# Shaping a minibinder against a Bacteroides gp53-like domain

The site on this gp53-like domain-containing protein from Bacteroides posed a mixed chemical problem. Its strands presented aliphatic and aromatic side chains alongside backbone groups able to hydrogen bond, with polar and charged residues nearby. A binder had to cover the greasy surface while finding partners for any polar groups it took out of water.

Target sequence: MSTKNLSQNGYYKLPDGLLIQWGTGGNGVNQIVYFPTSFYNTSYVVVTTAISSVMNSIVKMINGKNISYFKVYSVGPTIEAGEIFGWIAIGRWK

The starting minibinder, 64 residues long, met the site through both helices and strands.

Starting sequence: MAEKVKKLILDAFRELAKEGDLDVERPADNPGDYISFSAKDPGKNEEFFEELREITLEILEKYQ

In silico complex, binder last:
């Protein structure tokens, strides 16, 4: 039986241990993004895409991982690289 | 099974990014740590994120 929260910042758990979480982050070059629920360890992968940016070549570098959050350092042509972004994290809950 | 589903999701992301001609960046020293996508047309980034979320949920519903 799967457990899920399909909110804008939500998650989806599979019975075999897979956990997918998603949401939005931003409002600054350095950000901390808190997960809706905790991962089992820090082996998860984070996938990001810039959202309301007016420029290309934005990179969201993940420079810190915790079971409850990850840290982002935004790199781009200007300070506007710190605008909002979407993220999806894939790991395990058990 | 969890690794299969994870691979299916990440492969779908790669296919969507290729179709949309997005820039893709990964850390050289730990490529599995994160993947950063950025559309060459900034106005399309939100649409791409919604596509990623939609395909992720579609795959997950097949495996519940």
């Amino acid at each position: 039986m799967s457990t899920k929260n399909l909110s804008q910042n939500g998650y989806y758990k599979l019975p075999d241990g897979l956990l997918i979480q998603w949401g939005t982050g931003g409002n600054g070059v350095n950000q901390i993004v808190y997960f809706p629920t905790s991962f089992y360890n820090t082996s998860y992968v984070v996938v990001t895409t810039a959202i309301s940016s007016v420029m290309n070549s934005i990179v969201k570098m993940i420079n810190g991982k915790n079971i409850s959050y990850f840290k982002v350092y935004s790199v781009g042509p200007t300070i506007e690289a710190g605008e909002i972004f979407g993220w999806i994290a894939i790991g395990r809950w058990k | 099974m969890a690794e299969k589903v994870k691979k299916l999701i990440l492969d779908a992301f790669r296919e969507l990014a290729k179709e949309g001609d997005l820039d893709v960046e990964r850390p050289a020293d730990n490529p599995g740590d994160y993947i950063s996508f950025s559309a060459k047309d900034p106005g399309k980034n939100e649409e791409f994120f919604e596509e990623l979320r939609e395909i992720t949920l579609e795959i997950l519903e097949k495996y519940q």

All structures and outcomes here were computed rather than measured, and real binding may differ. Each design was made from the running best and compared with it. Residues belong to the binder unless assigned to the target.

## 1. Positions 33 and 53

With valine in place of Asp33 and histidine in place of Arg53, predicted binding went down sharply. Asp33 had formed a salt bridge with target Lys65 and a backbone hydrogen bond with target Val46, while Arg53 had rested on target Trp22. The mutant could not be placed reliably, so its contacts offered no explanation. The starting design remained the running best.

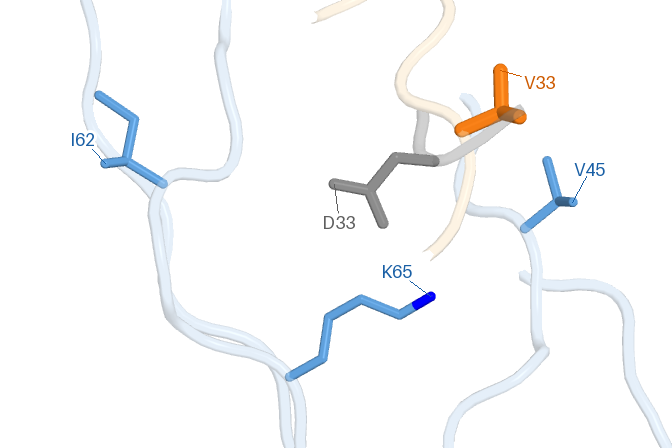
Valine in place of Asp33 near target Val45, Ile62 and Lys65, with the old side chain gray, the new one orange and target residues blue. Only one of the repeated predictions is pictured each time, with dashes for its possible hydrogen bonds; the text goes by what most predictions agree on, which may be fewer bonds.

## 2. Positions 10 and 42

Isoleucine in place of Leu10 and glutamine in place of Pro42 worsened modelled binding, and neither was kept. Ile10 still met target Ile90. Pro42, in the second helix, had lain against target Ser53, Val54 and Met55, whereas glutamine only grazed target Ser52 and Ser53. The compact proline ring may have fitted this loop better than a flexible amide.

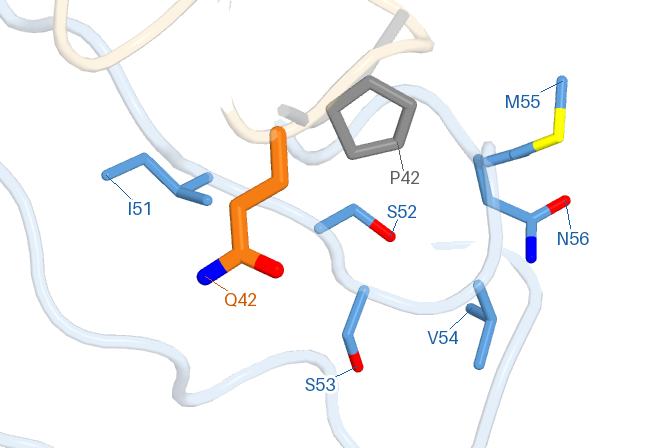
Glutamine in place of Pro42, beside target residues Ile51 to Asn56.

## 3. Positions 13 and 25

With tyrosine in place of Phe13 and isoleucine in place of Glu25, predicted binding to the target was better, making this the running best. Tyrosine preserved the ring's contacts with target Val47 and Ile88. Isoleucine, like glutamate, touched target Val59, plausibly suiting that nonpolar neighbour better than a charge did. Elsewhere, Ser36 gained a hydrogen bond to target Thr48, and Asp33 lost its backbone bond to target Val46. Neither mutation could be credited alone.

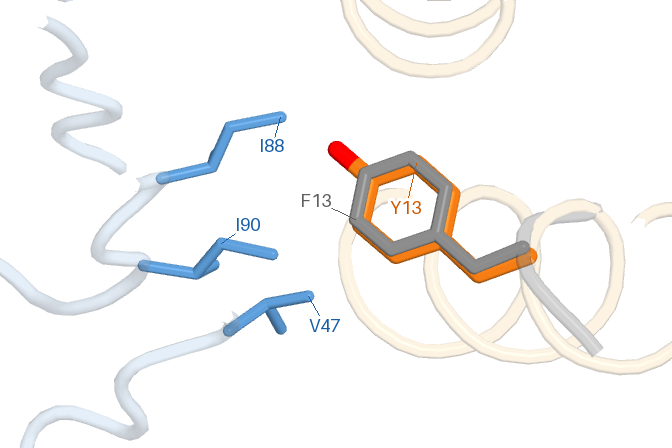
Tyrosine in place of Phe13, with target Val47, Ile88 and Ile90.

## 4. Positions 53 and 57

After alanine went in place of Arg53 and isoleucine in place of Leu57, computed binding was weaker, and both were dropped. The original side chains had covered target Trp22. Ala53 merely brushed target Leu6, and Ile57 met target Lys4 instead. Uncovering the broad indole ring was a likely cost.

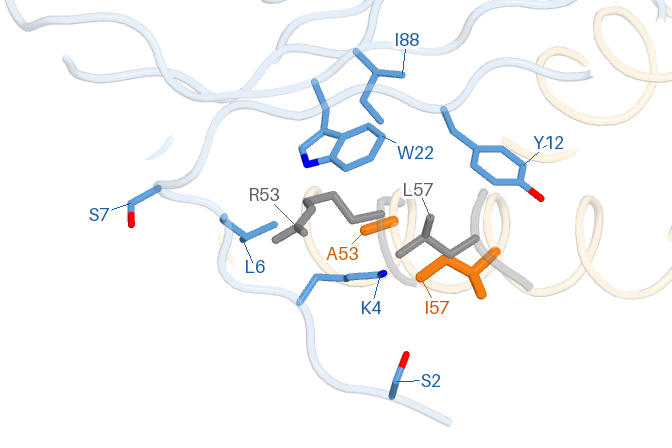
Alanine in place of Arg53 and isoleucine in place of Leu57, near target Lys4, Leu6 and Trp22.

## 5. Positions 34 and 42

Glutamate in place of Tyr34 and alanine in place of Pro42 sent predicted binding down, so the running best stood. Glutamate still reached target Met61 and Ile62, hydrogen bonding to the latter's backbone, but gave up target Val46. Alanine touched target Ser53 and Val54, where proline had reached target Ser53, Met55 and Asn56. The new polar bond apparently did not repay the lost packing.

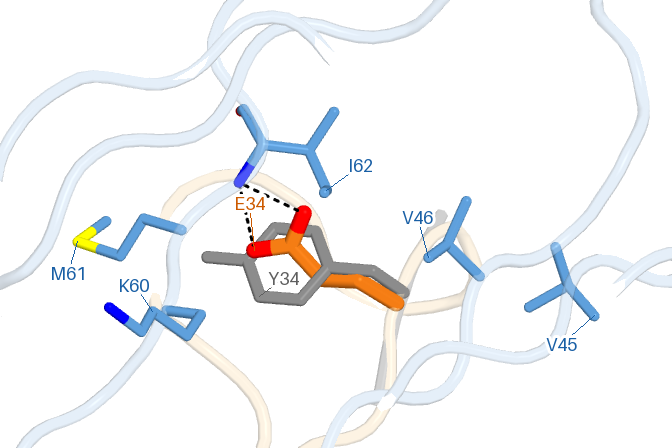
Glutamate in place of Tyr34, near target Val46, Met61 and Ile62.

## 6. Positions 1 and 42

Arginine in place of Met1 and serine in place of Pro42 were expected to worsen binding and were not retained. Arginine made only faint contact with target Asp16, where methionine had packed. Serine hydrogen bonded to the backbone of target Ser52 but left target Met55 and Asn56, again suggesting poorer coverage of that loop.

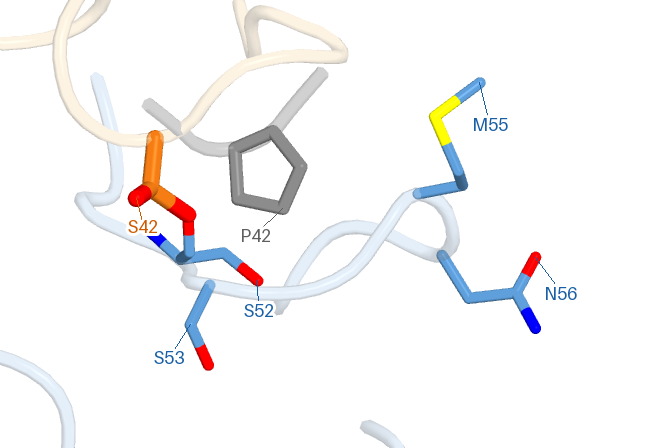
Serine in place of Pro42, with target Ser52, Ser53, Met55 and Asn56.

## 7. Positions 33 and 36

With glutamate in place of Asp33 and histidine in place of Ser36, modelled binding to the target was better, and both joined the running best. Histidine kept serine's hydrogen bonds to target Thr48 and the target Lys60 backbone, while also nestling against those residues and target Thr49, Ala50 and Val59. Glu33 traded the salt bridge with target Lys65 for packing and restored the backbone bond to target Val46. Ser38 and Ala39 gained hydrogen bonds to target Asn56. Filling space while keeping polar partners probably helped, though the mutations were not tested apart.

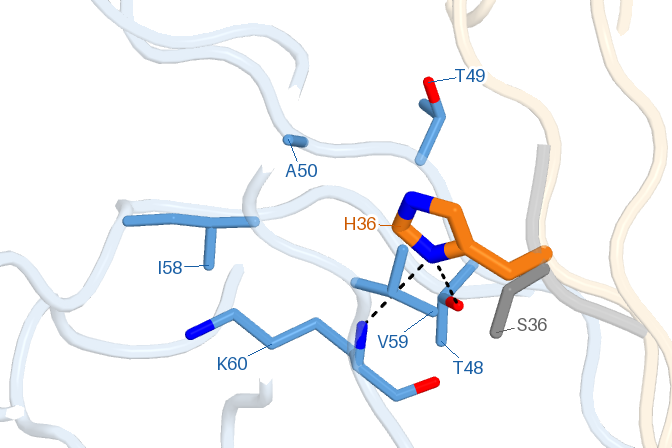
Histidine in place of Ser36, among target Thr48, Thr49, Ala50, Val59 and Lys60.

## 8. Positions 13 and 61

Predicted binding with phenylalanine in place of Tyr13 and aspartate in place of Glu61 was weaker, and the pair was discarded. Phenylalanine met the same partners as tyrosine. Aspartate kept the salt bridge to target Lys4 and the hydrogen bond to target Tyr12 but no longer packed against that ring. Its shorter reach may have mattered, as may the loss of the Tyr13 hydroxyl.

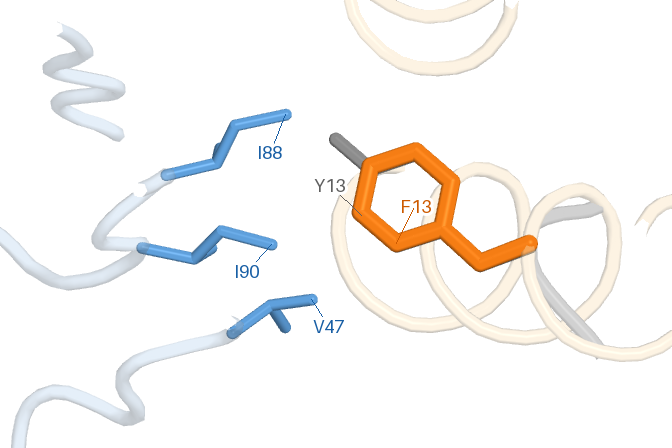
Phenylalanine in place of Tyr13, with target Val47, Ile88 and Ile90.

## 9. Positions 39 and 42

With serine in place of Ala39 and lysine in place of Pro42, computed binding went down, leaving the running best unchanged. Ser39 had no stable partner, and lysine lay against target Ser52 and Ser53. Positions 38, 39 and 42 all let go of target Asn56, which seemingly outweighed new hydrogen bonds from Tyr34.

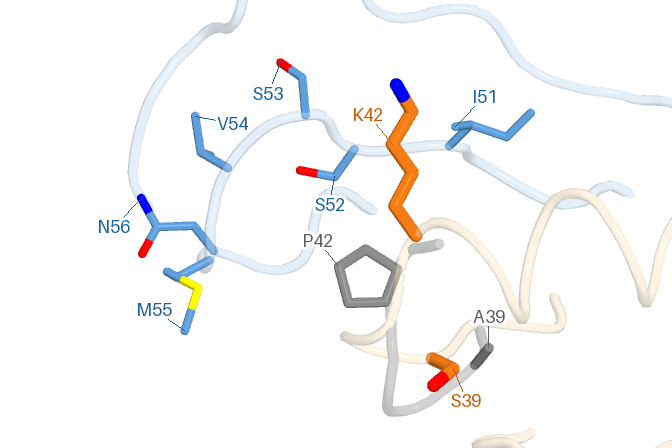
Serine in place of Ala39 and lysine in place of Pro42, beside target residues Ile51 to Asn56.

## 10. Positions 60 and 61

Asparagine in place of Leu60 and tyrosine in place of Glu61 greatly worsened predicted binding and were rejected. Leu60 had covered target Tyr12, Leu14 and Ile20, and Glu61 had bonded to target Lys4 and Tyr12. No dependable complex emerged, so blaming the joint loss of a hydrophobic anchor and a charge pair remained an inference.

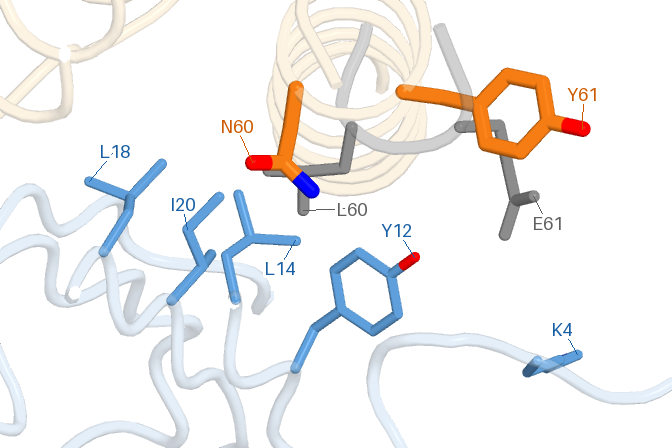
Asparagine in place of Leu60 and tyrosine in place of Glu61, near target Lys4, Tyr12, Leu14 and Ile20.

## 11. Positions 31 and 39

With aspartate in place of Pro31 and serine in place of Ala39, expected binding to the target was worse, and neither was adopted. Position 31 had no lasting contact before or after. As in design 9, positions 38, 39 and 42 released target Asn56. The repetition pointed toward Ser39, although removing proline could also have loosened the binder's loop.

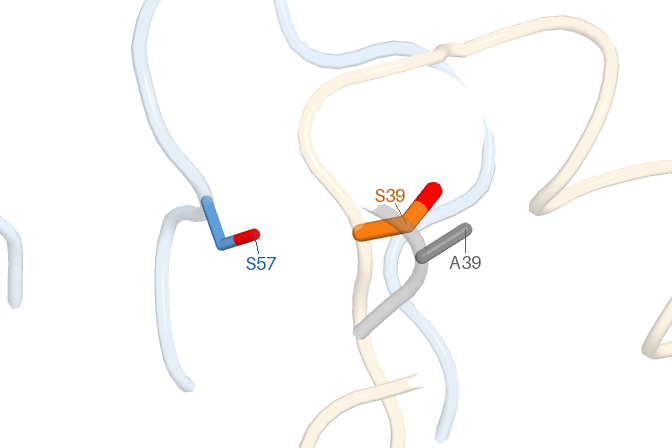
Serine in place of Ala39, with target Ser57.

## 12. Positions 2 and 60

Modelled binding with valine in place of Ala2 and alanine in place of Leu60 was weaker, so both were set aside. Valine spread across target Asp16, Gly17 and Leu18 but lacked alanine's backbone hydrogen bond to that aspartate. Ala60 reached only target Tyr12, and was probably too small to shield target Leu14 and Ile20.

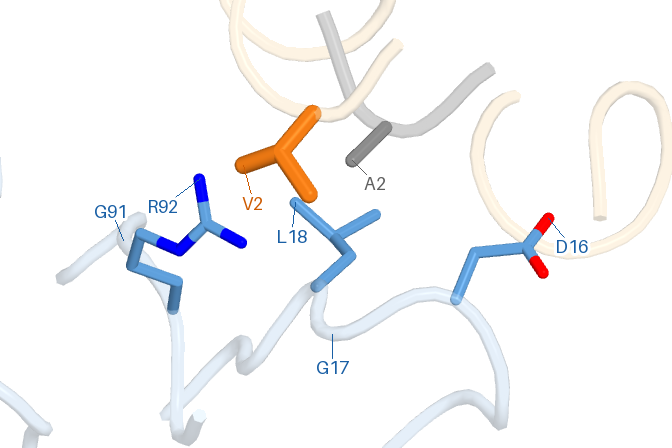
Valine in place of Ala2, near target Asp16, Gly17 and Leu18.

## 13. Positions 37 and 49

Isoleucine in place of Phe37 and asparagine in place of Phe49 brought predicted binding down, and the running best held. Ile37 kept its contact with target Val47 and its backbone pairing with target Thr48. Phe49 had spanned target Thr49, Gly86, Trp87 and Ile88. Asparagine instead hydrogen bonded to target Thr49 and Ala50, likely a poor exchange for a buried ring.

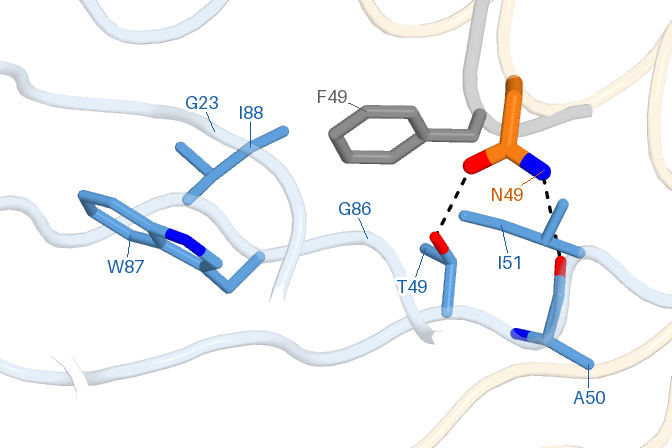
Asparagine in place of Phe49, near target Thr49, Ala50, Gly86, Trp87 and Ile88.

## 14. Positions 39 and 49

Valine in place of Ala39 and leucine in place of Phe49 severely worsened computed binding and went no further. Valine preserved the backbone bond to target Asn56. Leucine fell short of target Trp87 and Ile88, and Leu57 came off target Trp22. Hydrophobic character alone seemed insufficient at position 49, but the contacts did not fully explain so large a drop.

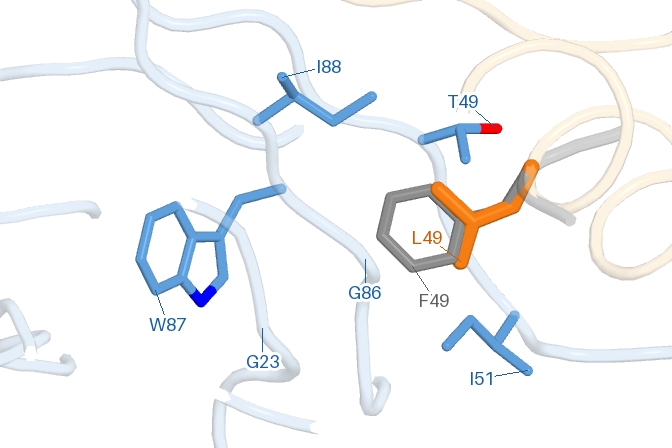
Leucine in place of Phe49, near target Thr49, Gly86, Trp87 and Ile88.

## 15. Positions 49 and 61

With isoleucine in place of Phe49 and tyrosine in place of Glu61, predicted binding to the target was worse, and neither was carried forward. Isoleucine retained target Ile88 but missed target Trp87. Tyr61 found no consistent partner, forfeiting the bonds to target Lys4 and Tyr12. The milder decline than in design 10 suggested that Asn60 had contributed there.

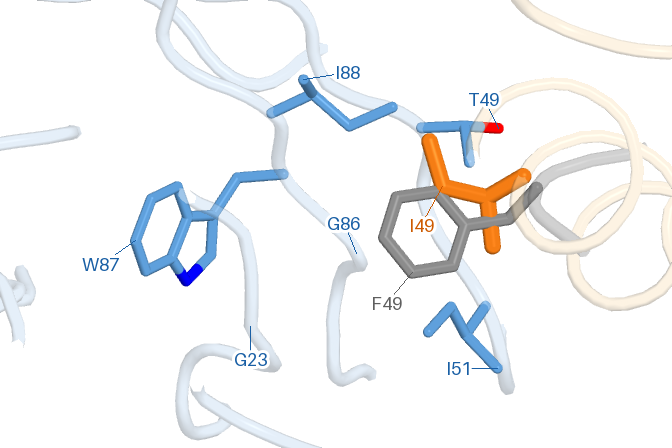
Isoleucine in place of Phe49, near target Thr49, Gly86, Trp87 and Ile88.

## 16. Positions 25 and 49

Expected binding with valine in place of Ile25 and tyrosine in place of Phe49 was weaker, and the running best stayed. Valine still touched target Val59. Tyrosine kept phenylalanine's partners, adding target Ile51 and a hydrogen bond to the target Gly23 backbone. However, His36 lost packing against target Thr48 and Ala50, and Asn45 lost its bond to target Thr49. Accommodating the hydroxyl may have shifted these neighbours.

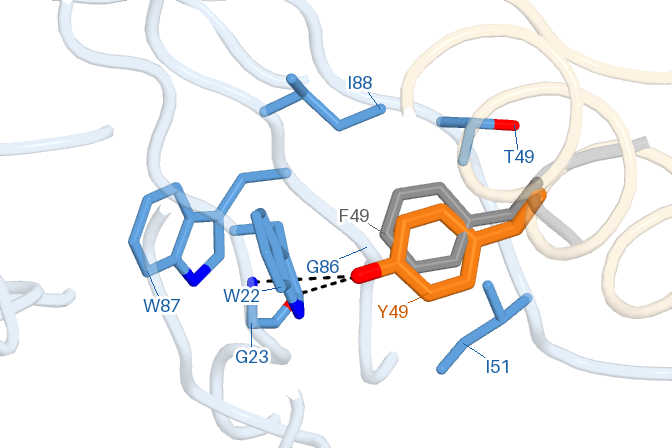
Tyrosine in place of Phe49, near target Gly23, Thr49, Ile51 and Trp87.

## 17. Positions 2 and 45

With arginine in place of Ala2 and histidine in place of Asn45, modelled binding went down steeply, and both were abandoned. Arginine lost the backbone bond to target Asp16 and the contact with target Leu18. Asn45 had hydrogen bonded to target Thr49, Ala50 and Asn56, whereas histidine only leaned on target Ala50 and Ile51. Breaking that network was a plausible cause, though Arg2 may have shared the blame.

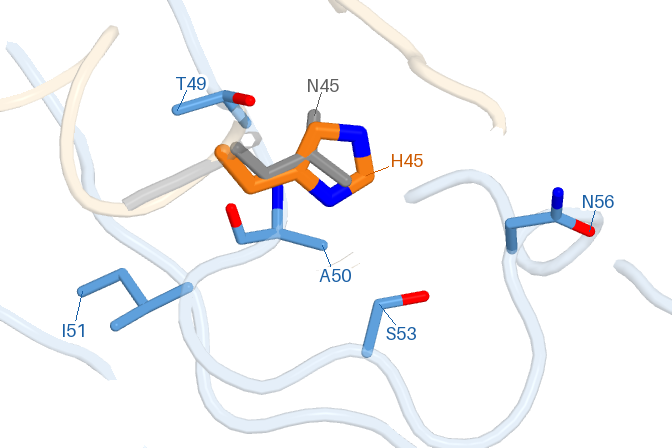
Histidine in place of Asn45, near target Thr49, Ala50, Ile51 and Asn56.

## What the predictions favored

Design 7 was the overall best, differing from the start by Tyr13, Ile25, Glu33 and His36, and its interface was predicted with confidence.

Final sequence: MAEKVKKLILDAYRELAKEGDLDVIRPADNPGEYIHFSAKDPGKNEEFFEELREITLEILEKYQ

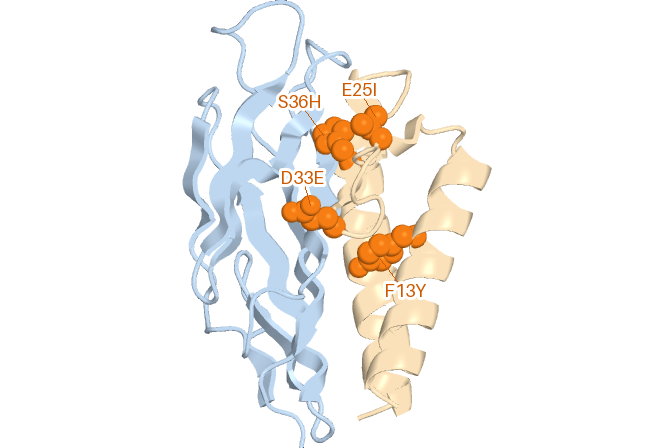
The final complex, with the target pale blue, the binder pale orange and side chains that differ from the start as orange spheres.

Because mutations came in pairs, preferences at single positions remained inferences. The predictions favored a strand running through Ile35 and Phe37, its backbone paired with target Val46 and Thr48. Around it they favored an acidic residue at 33, an aromatic at 34, isoleucine at 25, and histidine at 36 to combine packing with hydrogen bonding. Near target Asn56, they preferred alanine at 39, proline at 42 and asparagine's small amide at 45.

On the hydrophobic face, the favored arrangement put Tyr13 against target Val47 and Ile88, and the unsubstituted ring of Phe49 across target Gly86, Trp87 and Ile88. Long side chains at 53 and 57 covered target Trp22, leucine at 60 covered target Leu14 and Ile20, and glutamate at 61 reached target Lys4 and Tyr12.

The predictions argued against enlarging Ala2, replacing Pro42 or Phe49, making position 60 small or polar, and trading established packing for a new hydrogen bond.